# A nanobody against RuvC: strand, helix and loop

A glutamate on one strand of the target lies where two of the starting nanobody's loops meet, flanked by a helix and a stretch of loop rich in lysine and proline. The target is the crossover junction endodeoxyribonuclease RuvC from an Omnitrophica bacterium. Nothing here has been made or assayed, and all structures and binding effects are computed.

Target: MRILGVDPGLGITGYGVIEAGAGRFKLLEAGIVKSSSRHTLAQRLTSLYRGIRDVVREYRPTDLILEKLYSHYRHQMTAIAMAHARGVIALTAGEFPRLRLVSYSAKRIKKALTGNGNASKMQVQRTVQGILRLKKLPAPADVSDALALAIAHAYITRANRNREEG

Starting nanobody: QVKLQQSGGGLVQPGGSLRLSCAASESIRFILRMGWYRQAPGNQRELVATIFFRSEPEYADSVKGRFTISRDNAKNTVYLQMNNLEPGDTAVYYCNLNYPVSPDDDYDYWGQGTQVTVSS

Predicted structure:
């Protein structure tokens, strides 16, 4: 099972691709898609689209994972930029008939990874590090956040399958 | 540990071309960012070209249209193609790789530097 986690942002979008199977996770690729604030919105969104599309084309994941948006955003311009980035990522998933777009709340992700829906960001990052057997935390934090989404999805889907088997 | 070995510099006439190479001892498929910097005597090191993996390249205004950053994943090598060279391009050029998931104790790696001299 190959999973793509995406942590969206107009200037920086984190992504991570994992292979999940046999109770283990293999990191296939992790990084960011970056665009310059000197470019137009259209140019920035095009760069994001191409970056994520190329990851999907190369690894052919079955699931693309996003974190749910919340309405308690303090800065309207940041919320708008995030919504643009998420729209482009959703469009990218729509181009691939076998790619399912899935969203989880931050609390659900934290609970799936740590057992605690109120876990700190550092606890989540340390958990990702341990699960993937990494010497150091992934950097920047956007990478760790994207990997957390992918791993959480693998745990959630494994638990759902176990409940469905009788 | 990741080691970077640079090559390809030298002396060239104005209007000429050079291709700088930066060979990594580890895979570059998992790099976060690659970049080329330069430093002339008495000056600060300046960014020439950079690319985040899966992103479009960015260039300093002074080299835009003349320089091209690229890579060959199979050879673990990053390149800087420099065309229409000018005397102002004379400097020591450094490659830089940054990994989002470190293969050893560091995230950031520098080559040894390569002299490029453009003289009339």
């Amino acid at each position: 099972m190959r999973i793509l986690g995406v942590d969206p942002g107009l200037g920086i979008t984190g992504y991570g691709v994992i292979e999940a199977g046999a109770g283990r996770f293999k990191l296939l690729e992790a990084g960011i898609v970056k665009s310059s604030s000197r470019h137009t919105l259209a140019q920035r969104l095009t760069s994001l689209y191409r970056g994520i599309r190329d990851v999907v084309r190369e690894y052919r994941p079955t699931d693309l994972i996003l974190e749910k948006l919340y309405s308690h955003y303090r800065h309207q311009m940041t919320a708008i930029a995030m919504a643009h980035a998420r729209g482009v990522i959703a469009l990218t998933a729509g181009e691939f008939p076998r790619l399912r777009l899935v969203s989880y709340s931050a609390k659900r992700i934290k609970k799936a990874l740590t057992g605690n829906g109120n876990a700190s960001k550092m606890q989540v990052q340390r958990t990702v590090q341990g699960i993937l057997r990494l010497k150091k935390l992934p950097a920047p934090a956007d990478v760790s956040d994207a990997l957390a989404l992918a791993i959480a999805h693998a745990y959630i889907t494994r638990a759902n399958r176990n409940r469905e088997e009788g | 540990q990741v080691k970077l070995q640079q090559s390809g510099g030298g002396l060239v006439q104005p209007g000429g071309s050079l291709r700088l190479s930066c060979a990594a001892s580890e895979s570059i498929r998992f790099i976060l960012r690659m970049g080329w910097y330069r430093q002339a005597p008495g000056n600060q090191r300046e960014l020439v070209a950079t690319i985040f993996f899966r992103s479009e390249p960015e260039y300093a205004d002074s080299v835009k249209g003349r320089f091209t950053i690229s890579r060959d994943n199979a050879k673990n090598t990053v390149y800087l193609q420099m065309n229409n060279l000018e005397p102002g391009d004379t400097a020591v050029y450094y490659c830089n790789l940054n990994y989002p998931v470190s293969p050893d104790d560091d995230y950031d790696y520098w080559g040894q530097g390569t002299q490029v001299t453009v003289s009339s």

Residues are numbered sequentially along each chain, without an antibody scheme. Substitutions are always in the binder, and each trial is compared with the template, the best design up to that point.

## CDR3 and the lysine-bearing loop

Trial 1, D104→N, neutralizes a CDR3 aspartate that grazes the target's K135 and K136. Following the substitution, predicted binding is essentially unaltered. The asparagine only brushes K135, so the charge probably contributes little.

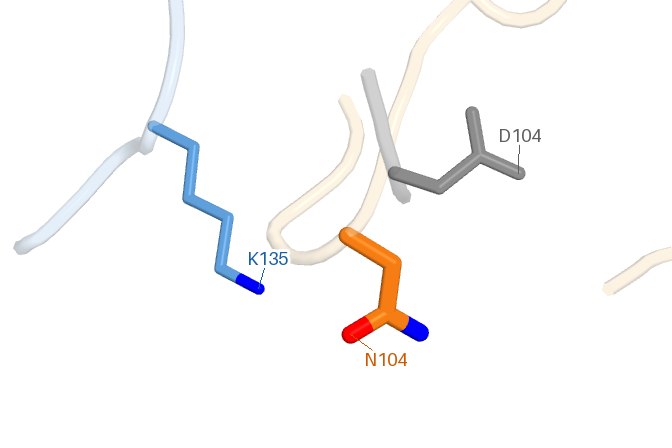
D104→N beside the target's K135, with the old side chain gray, the new one orange and target residues blue. The close-ups each come from a single predicted structure, whose polar contacts are dashed; only those that persist from model to model count as bonds in the text.

Trial 2, P103→R, replaces a proline with no steady target contact. In terms of predicted binding, the variant is about on par with the template. The arginine just reaches the target's K135, and the starting design stays in place.

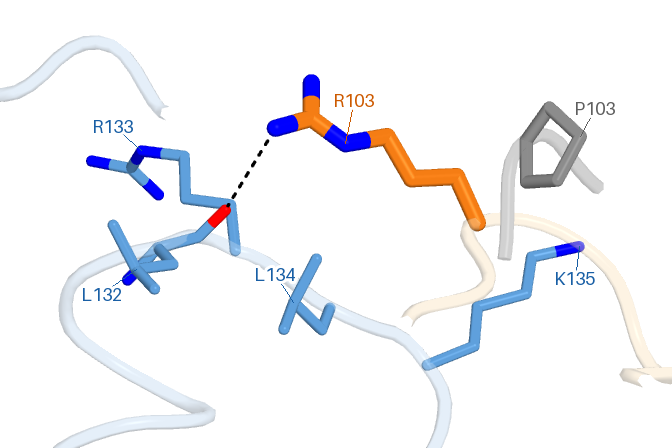
P103→R near the target's L132, R133, L134 and K135, with the old binder laid onto the new pose.

Trial 3 is F52→L/D105→S/Y107→R. In the template, F52 rests on the target's I32 and K34, the D105 backbone hydrogen-bonds to K136, and Y107 lies against K136 and A139 while bonding to the L137 backbone. The combination is predicted to weaken binding greatly. No reliable pose emerges. Losing two rings and adding positive charge near a lysine are plausible causes, but cannot be separated.

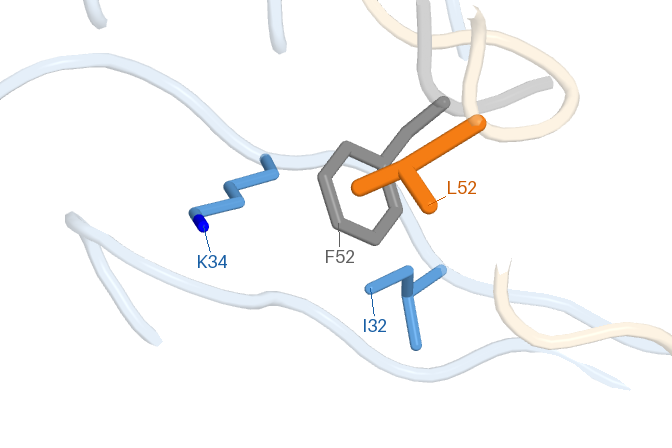
F52→L with the target's I32 and K34.

## Around CDR2 and the central strand

Trial 4, F53→K/P103→R, changes a phenylalanine lying against the target's E29, along with the non-contacting proline. Following these substitutions, predicted binding is greatly enhanced, and the variant becomes the template. K53 keeps the contact with E29 and adds a salt bridge. The binder's E58 also pairs with the target's K34, although the binder's K64 comes near the like-charged target R38. Since P103→R alone was neutral, position 53 is the likelier source, through either the added charge or the removed ring.

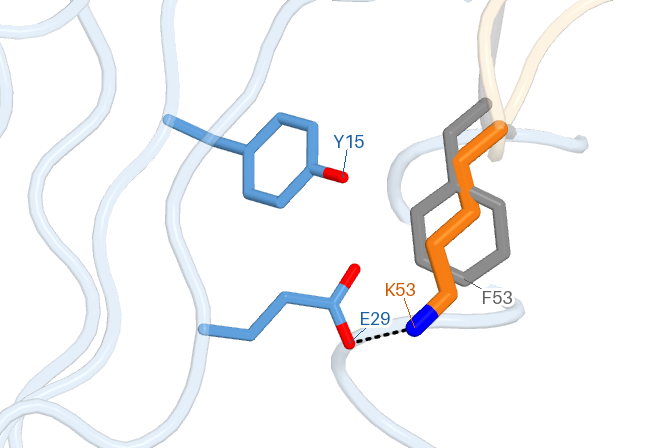
F53→K with the target's Y15 and E29.

Trial 5 is F52→Y/Y59→L/D104→N. F52 lies on the target's I32 and K34, the binder's Y59 has no steady contact, and D104 grazes the target's K135. For binding, the model rates this variant superior to the template, so all three are carried forward. Y52 hydrogen-bonds to K34, while the salt bridge from K53 to E29 drops out. The new hydroxyl may help, but its effect is not isolated.

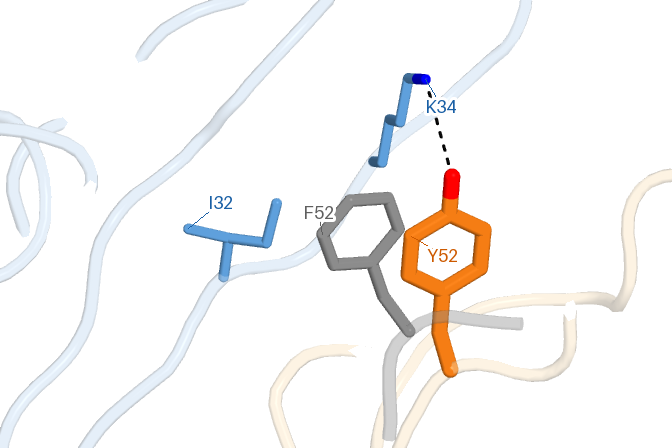
F52→Y with the target's I32 and K34.

Trial 6, Y99→T, shrinks a CDR3 residue that only skims the target's A139. It strengthens predicted binding and becomes the template. T99 has no steady contact, so the benefit is presumably indirect. The binder's F30 gains the target's L27 and L28, and Y52 trades its hydrogen bond for contact with I32. The salt bridge from the binder's R29 to the target's E58 disappears.

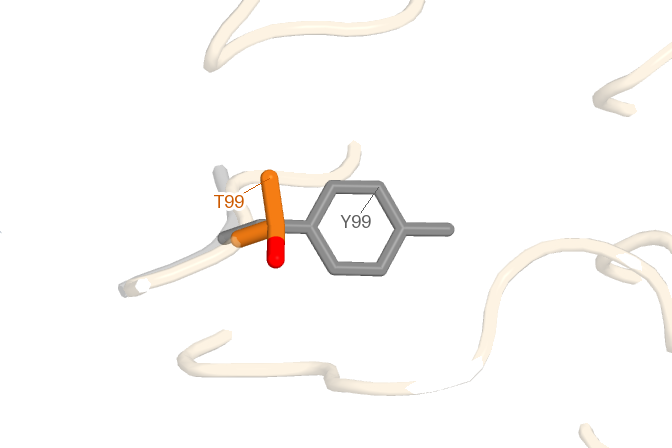
Y99→T, with no target residue close enough to be drawn.

Trial 7, R54→M, replaces an arginine that lies against the target's Y15 and V55 and forms salt bridges with the target's E29 and E58. Following the substitution, predicted binding is sharply reduced. Methionine still touches Y15 and V55, and adds the target's G51 and D54, but both salt bridges are gone. K53 now pairs with the target's E58, evidently without making up the loss. Nonpolar packing alone seems insufficient in this acidic pocket.

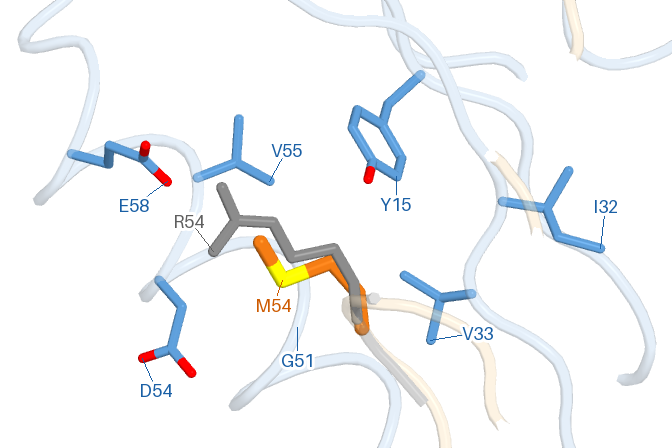
R54→M among the target's Y15, I32, V33, G51, D54, V55 and E58.

Trial 8, R54→E/P100→T, changes the same arginine and a proline that touches the target's A30 and V143 and shares a backbone hydrogen bond with A139. The variant is expected to be a far inferior binder, and no dependable pose is found. A glutamate would probably be repelled by the pocket's acids, though losing the proline may also matter.

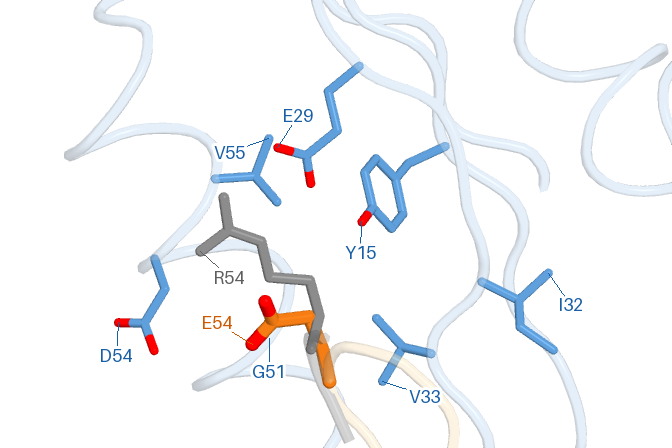
R54→E among the target's Y15, E29, I32, V33, G51, D54 and V55.

Trial 9 is Y52→F/K53→Y. Y52 rests on the target's I32 and K34, and K53 is again salt-bridged to E29 in the current template. The pair weakens predicted binding. F52 keeps both contacts, whereas Y53 touches E29 without an ion pair. Together with trial 4, this suggests that a ring suits position 53 poorly, although the lost hydroxyl at 52 could contribute.

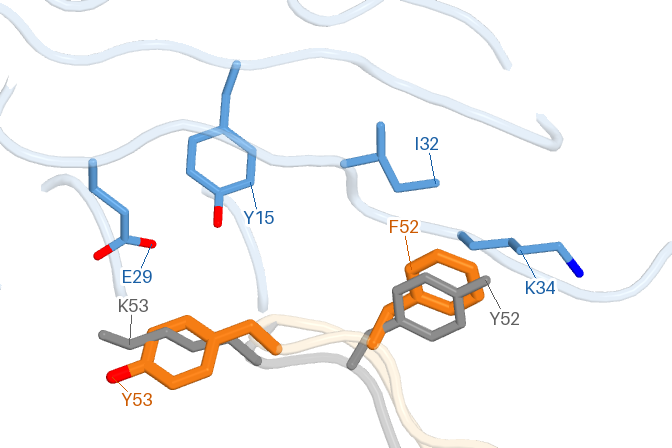
Y52→F/K53→Y with the target's Y15, E29, I32 and K34.

## The nonpolar patch and its rim

Trial 10 is L32→M/P100→L/V101→F. The binder's L32 covers the target's G31 and I32, P100 meets A30, V143 and the A139 backbone, and V101 nestles among L27, L134 and P138. Following these substitutions, modelled binding is reduced. M32 loses I32, L100 adds P138, and F101 exchanges L27 for K136. The template's backbone hydrogen bond from S102 to the target's K135 goes, as do R103's contacts with L132 and L134. The bulkier residues may push CDR3 out of position.

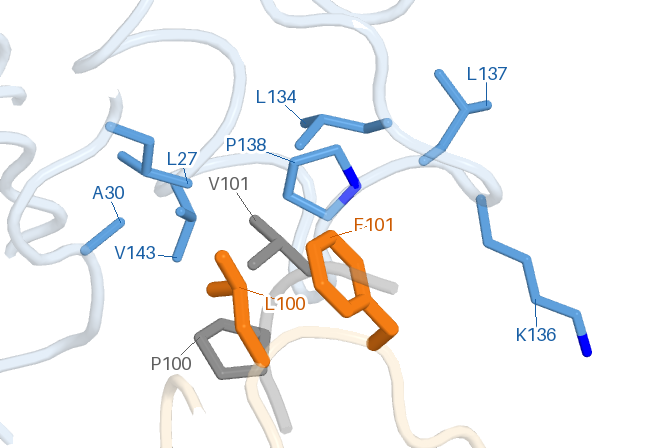
P100→L/V101→F with the target's L27, A30, L134, K136, L137, P138 and V143.

Trial 11 is Y52→R/V101→A/R103→K. Y52 lies on the target's I32 and K34, V101 fills the nonpolar patch, and R103 touches L134 and hydrogen-bonds to the L132 backbone. As a binder, the variant is predicted to be far inferior to the template. The pose shifts: R52 keeps only I32, A101 grazes L137 and A139, and K103 has no steady contact. An underfilled patch and a positive charge near K34 could both be responsible.

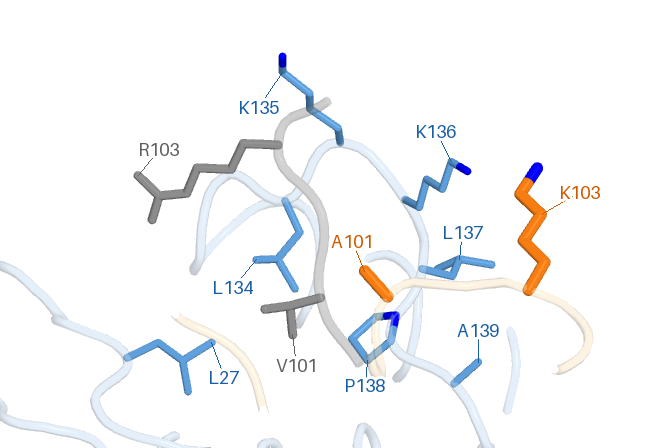
V101→A/R103→K with the target's L27, L134, K135, K136, L137, P138 and A139.

Trial 12, R33→S/K53→L/R103→Y, changes an arginine with no steady contact, the lysine paired with the target's E29, and the arginine on L132 and L134. It leaves predicted binding about unchanged and is not adopted. S33 stays out of contact, L53 touches E29, and Y103 lies along R133 and L134. Unless the substitutions offset one another, position 53 can do without its charge, and a non-aromatic chain may be what matters.

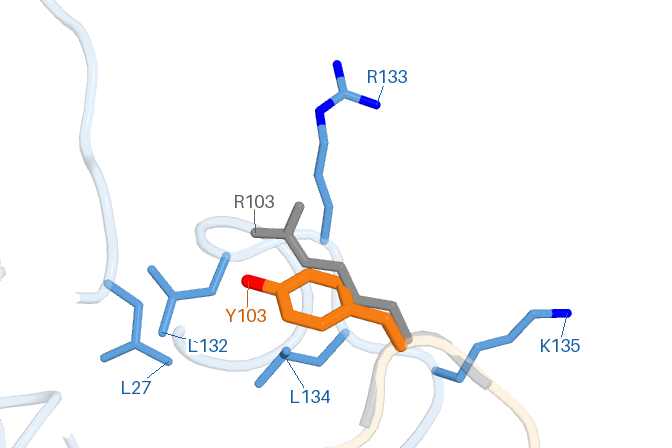
R103→Y with the target's L27, L132, R133, L134 and K135.

## The helix pocket and the interface edges

Trial 13 is R54→N/S55→W/R103→Y. R54 bridges the target's E29 and E58, S55 touches K34 and hydrogen-bonds to its backbone, and R103 contacts L132 and L134. Following these substitutions, predicted binding is greatly reduced, and the pose is uncertain. Y103 was tolerated in trial 12, so the lost arginine at 54 and possible crowding by tryptophan are the likelier causes.

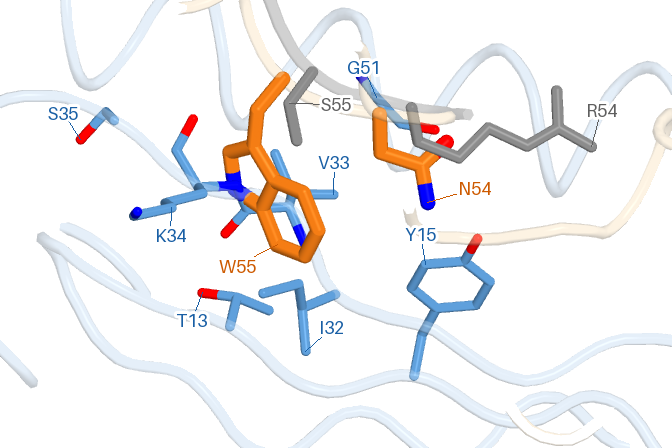
R54→N/S55→W with the target's T13, Y15, I32, V33, K34, S35 and G51, the variant laid onto the earlier design's pose.

Trial 14, S55→D, puts an acid in place of the serine that bonds to the target's K34 backbone. The model makes this binder inferior to the template. D55 keeps the same contacts and forms no salt bridge with K34, while R103 loses the target's L134. The contacts do not clearly explain the drop.

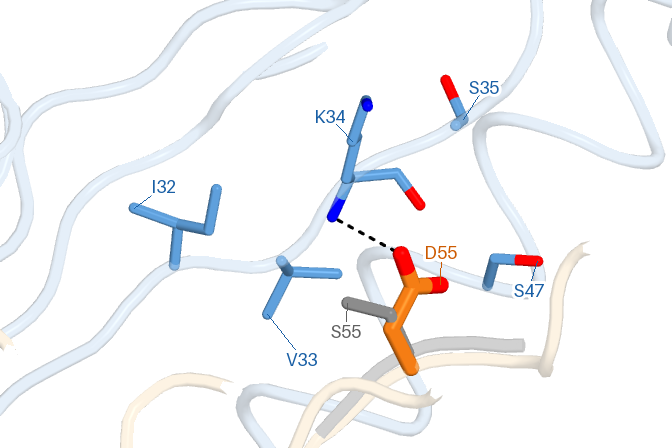
S55→D with the target's I32, V33, K34, S35 and S47.

Trial 15, V101→T/D105→I, changes the valine among the target's L27, L134 and P138 and the aspartate whose backbone bonds to K136. The pair is predicted to weaken binding greatly. T101 has no steady contact, I105 only brushes K136, and P100 loses both A30 and its hydrogen bond to A139. Threonine is about valine's size, so its polarity may be at fault, though I105 could also unsettle the loop.

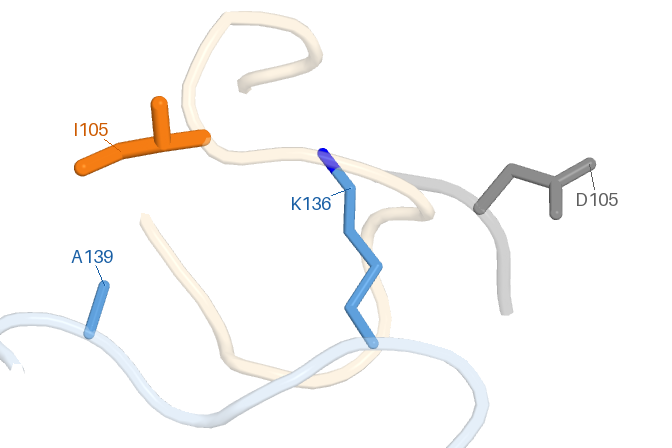
D105→I with the target's K136 and A139, the old binder laid onto the new pose.

Trial 16, R103→D, reverses the charge of the residue on the target's L132 and L134. Following the substitution, computed binding is about the same, and the template stays. The D103 backbone bonds to the target's K135 as S102's bond to it is lost. This edge position seems largely indifferent to charge.

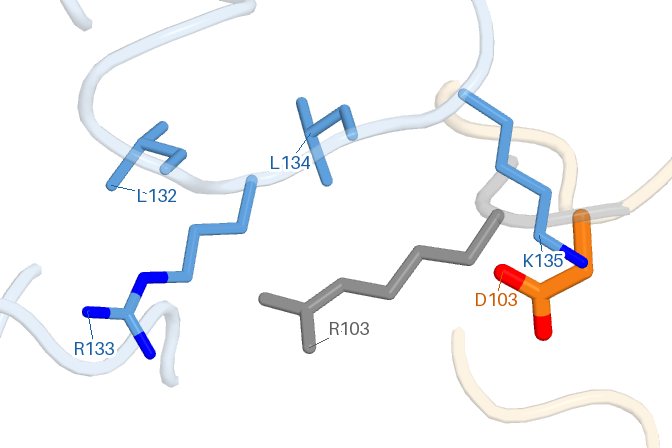
R103→D with the target's L132, R133, L134 and K135.

Trial 17, R54→S/D106→E, changes the doubly salt-bridged arginine and an aspartate with no steady contact. The variant is expected to be a far poorer binder than the template. S54 only skims the target's G51, E106 stays out of contact, and K53 pairs with the target's E58. The vacated pocket is the probable cause.

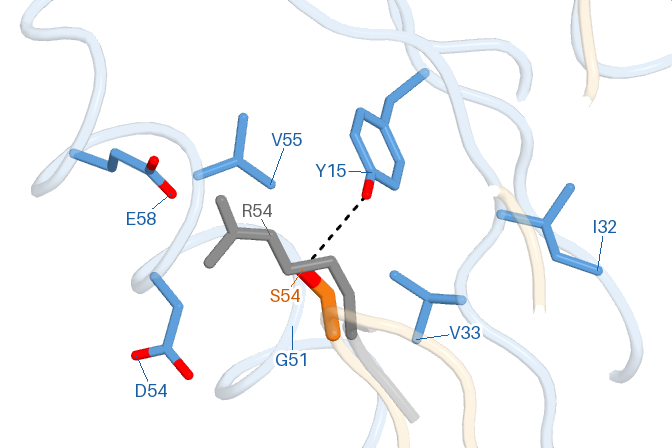
R54→S among the target's Y15, I32, V33, G51, D54, V55 and E58.

## What the target wants

The best design comes from trial 6 and carries F52→Y/F53→K/Y59→L/Y99→T/P103→R/D104→N. Its modelled interface is confident, and it is predicted to bind far better than the start.

Final nanobody: QVKLQQSGGGLVQPGGSLRLSCAASESIRFILRMGWYRQAPGNQRELVATIYKRSEPELADSVKGRFTISRDNAKNTVYLQMNNLEPGDTAVYYCNLNTPVSRNDDYDYWGQGTQVTVSS

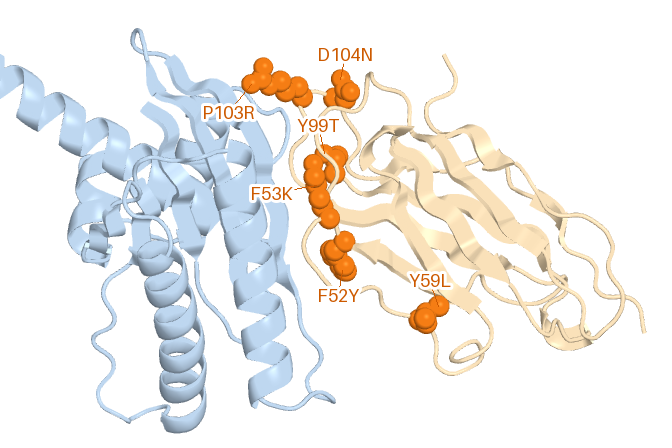
The final complex, with the target pale blue, the binder pale orange and side chains that differ from the start as orange spheres.

The predictions most clearly favor arginine at binder position 54, long enough to lie along the target's Y15 and V55 and charged to pair with its E29 and E58. Beside it, they favor lysine at 53, with leucine apparently tolerated, tyrosine at 52 over the target's I32 and K34, and serine at 55. The binder's F30 and L32 cover the adjoining strand surface.

In CDR3, the predictions favor P100 and a compact nonpolar V101 against the target's L27, L134 and P138, with threonine preferred to tyrosine at 99. D105 and Y107 are worth keeping, although this evidence, like that for 100 and 101, comes from combined substitutions. Positions 103 and 104 appear permissive.

The models argue against replacing R54, placing a ring at 53 or an acid at 55, and making 101 smaller, bulkier or polar.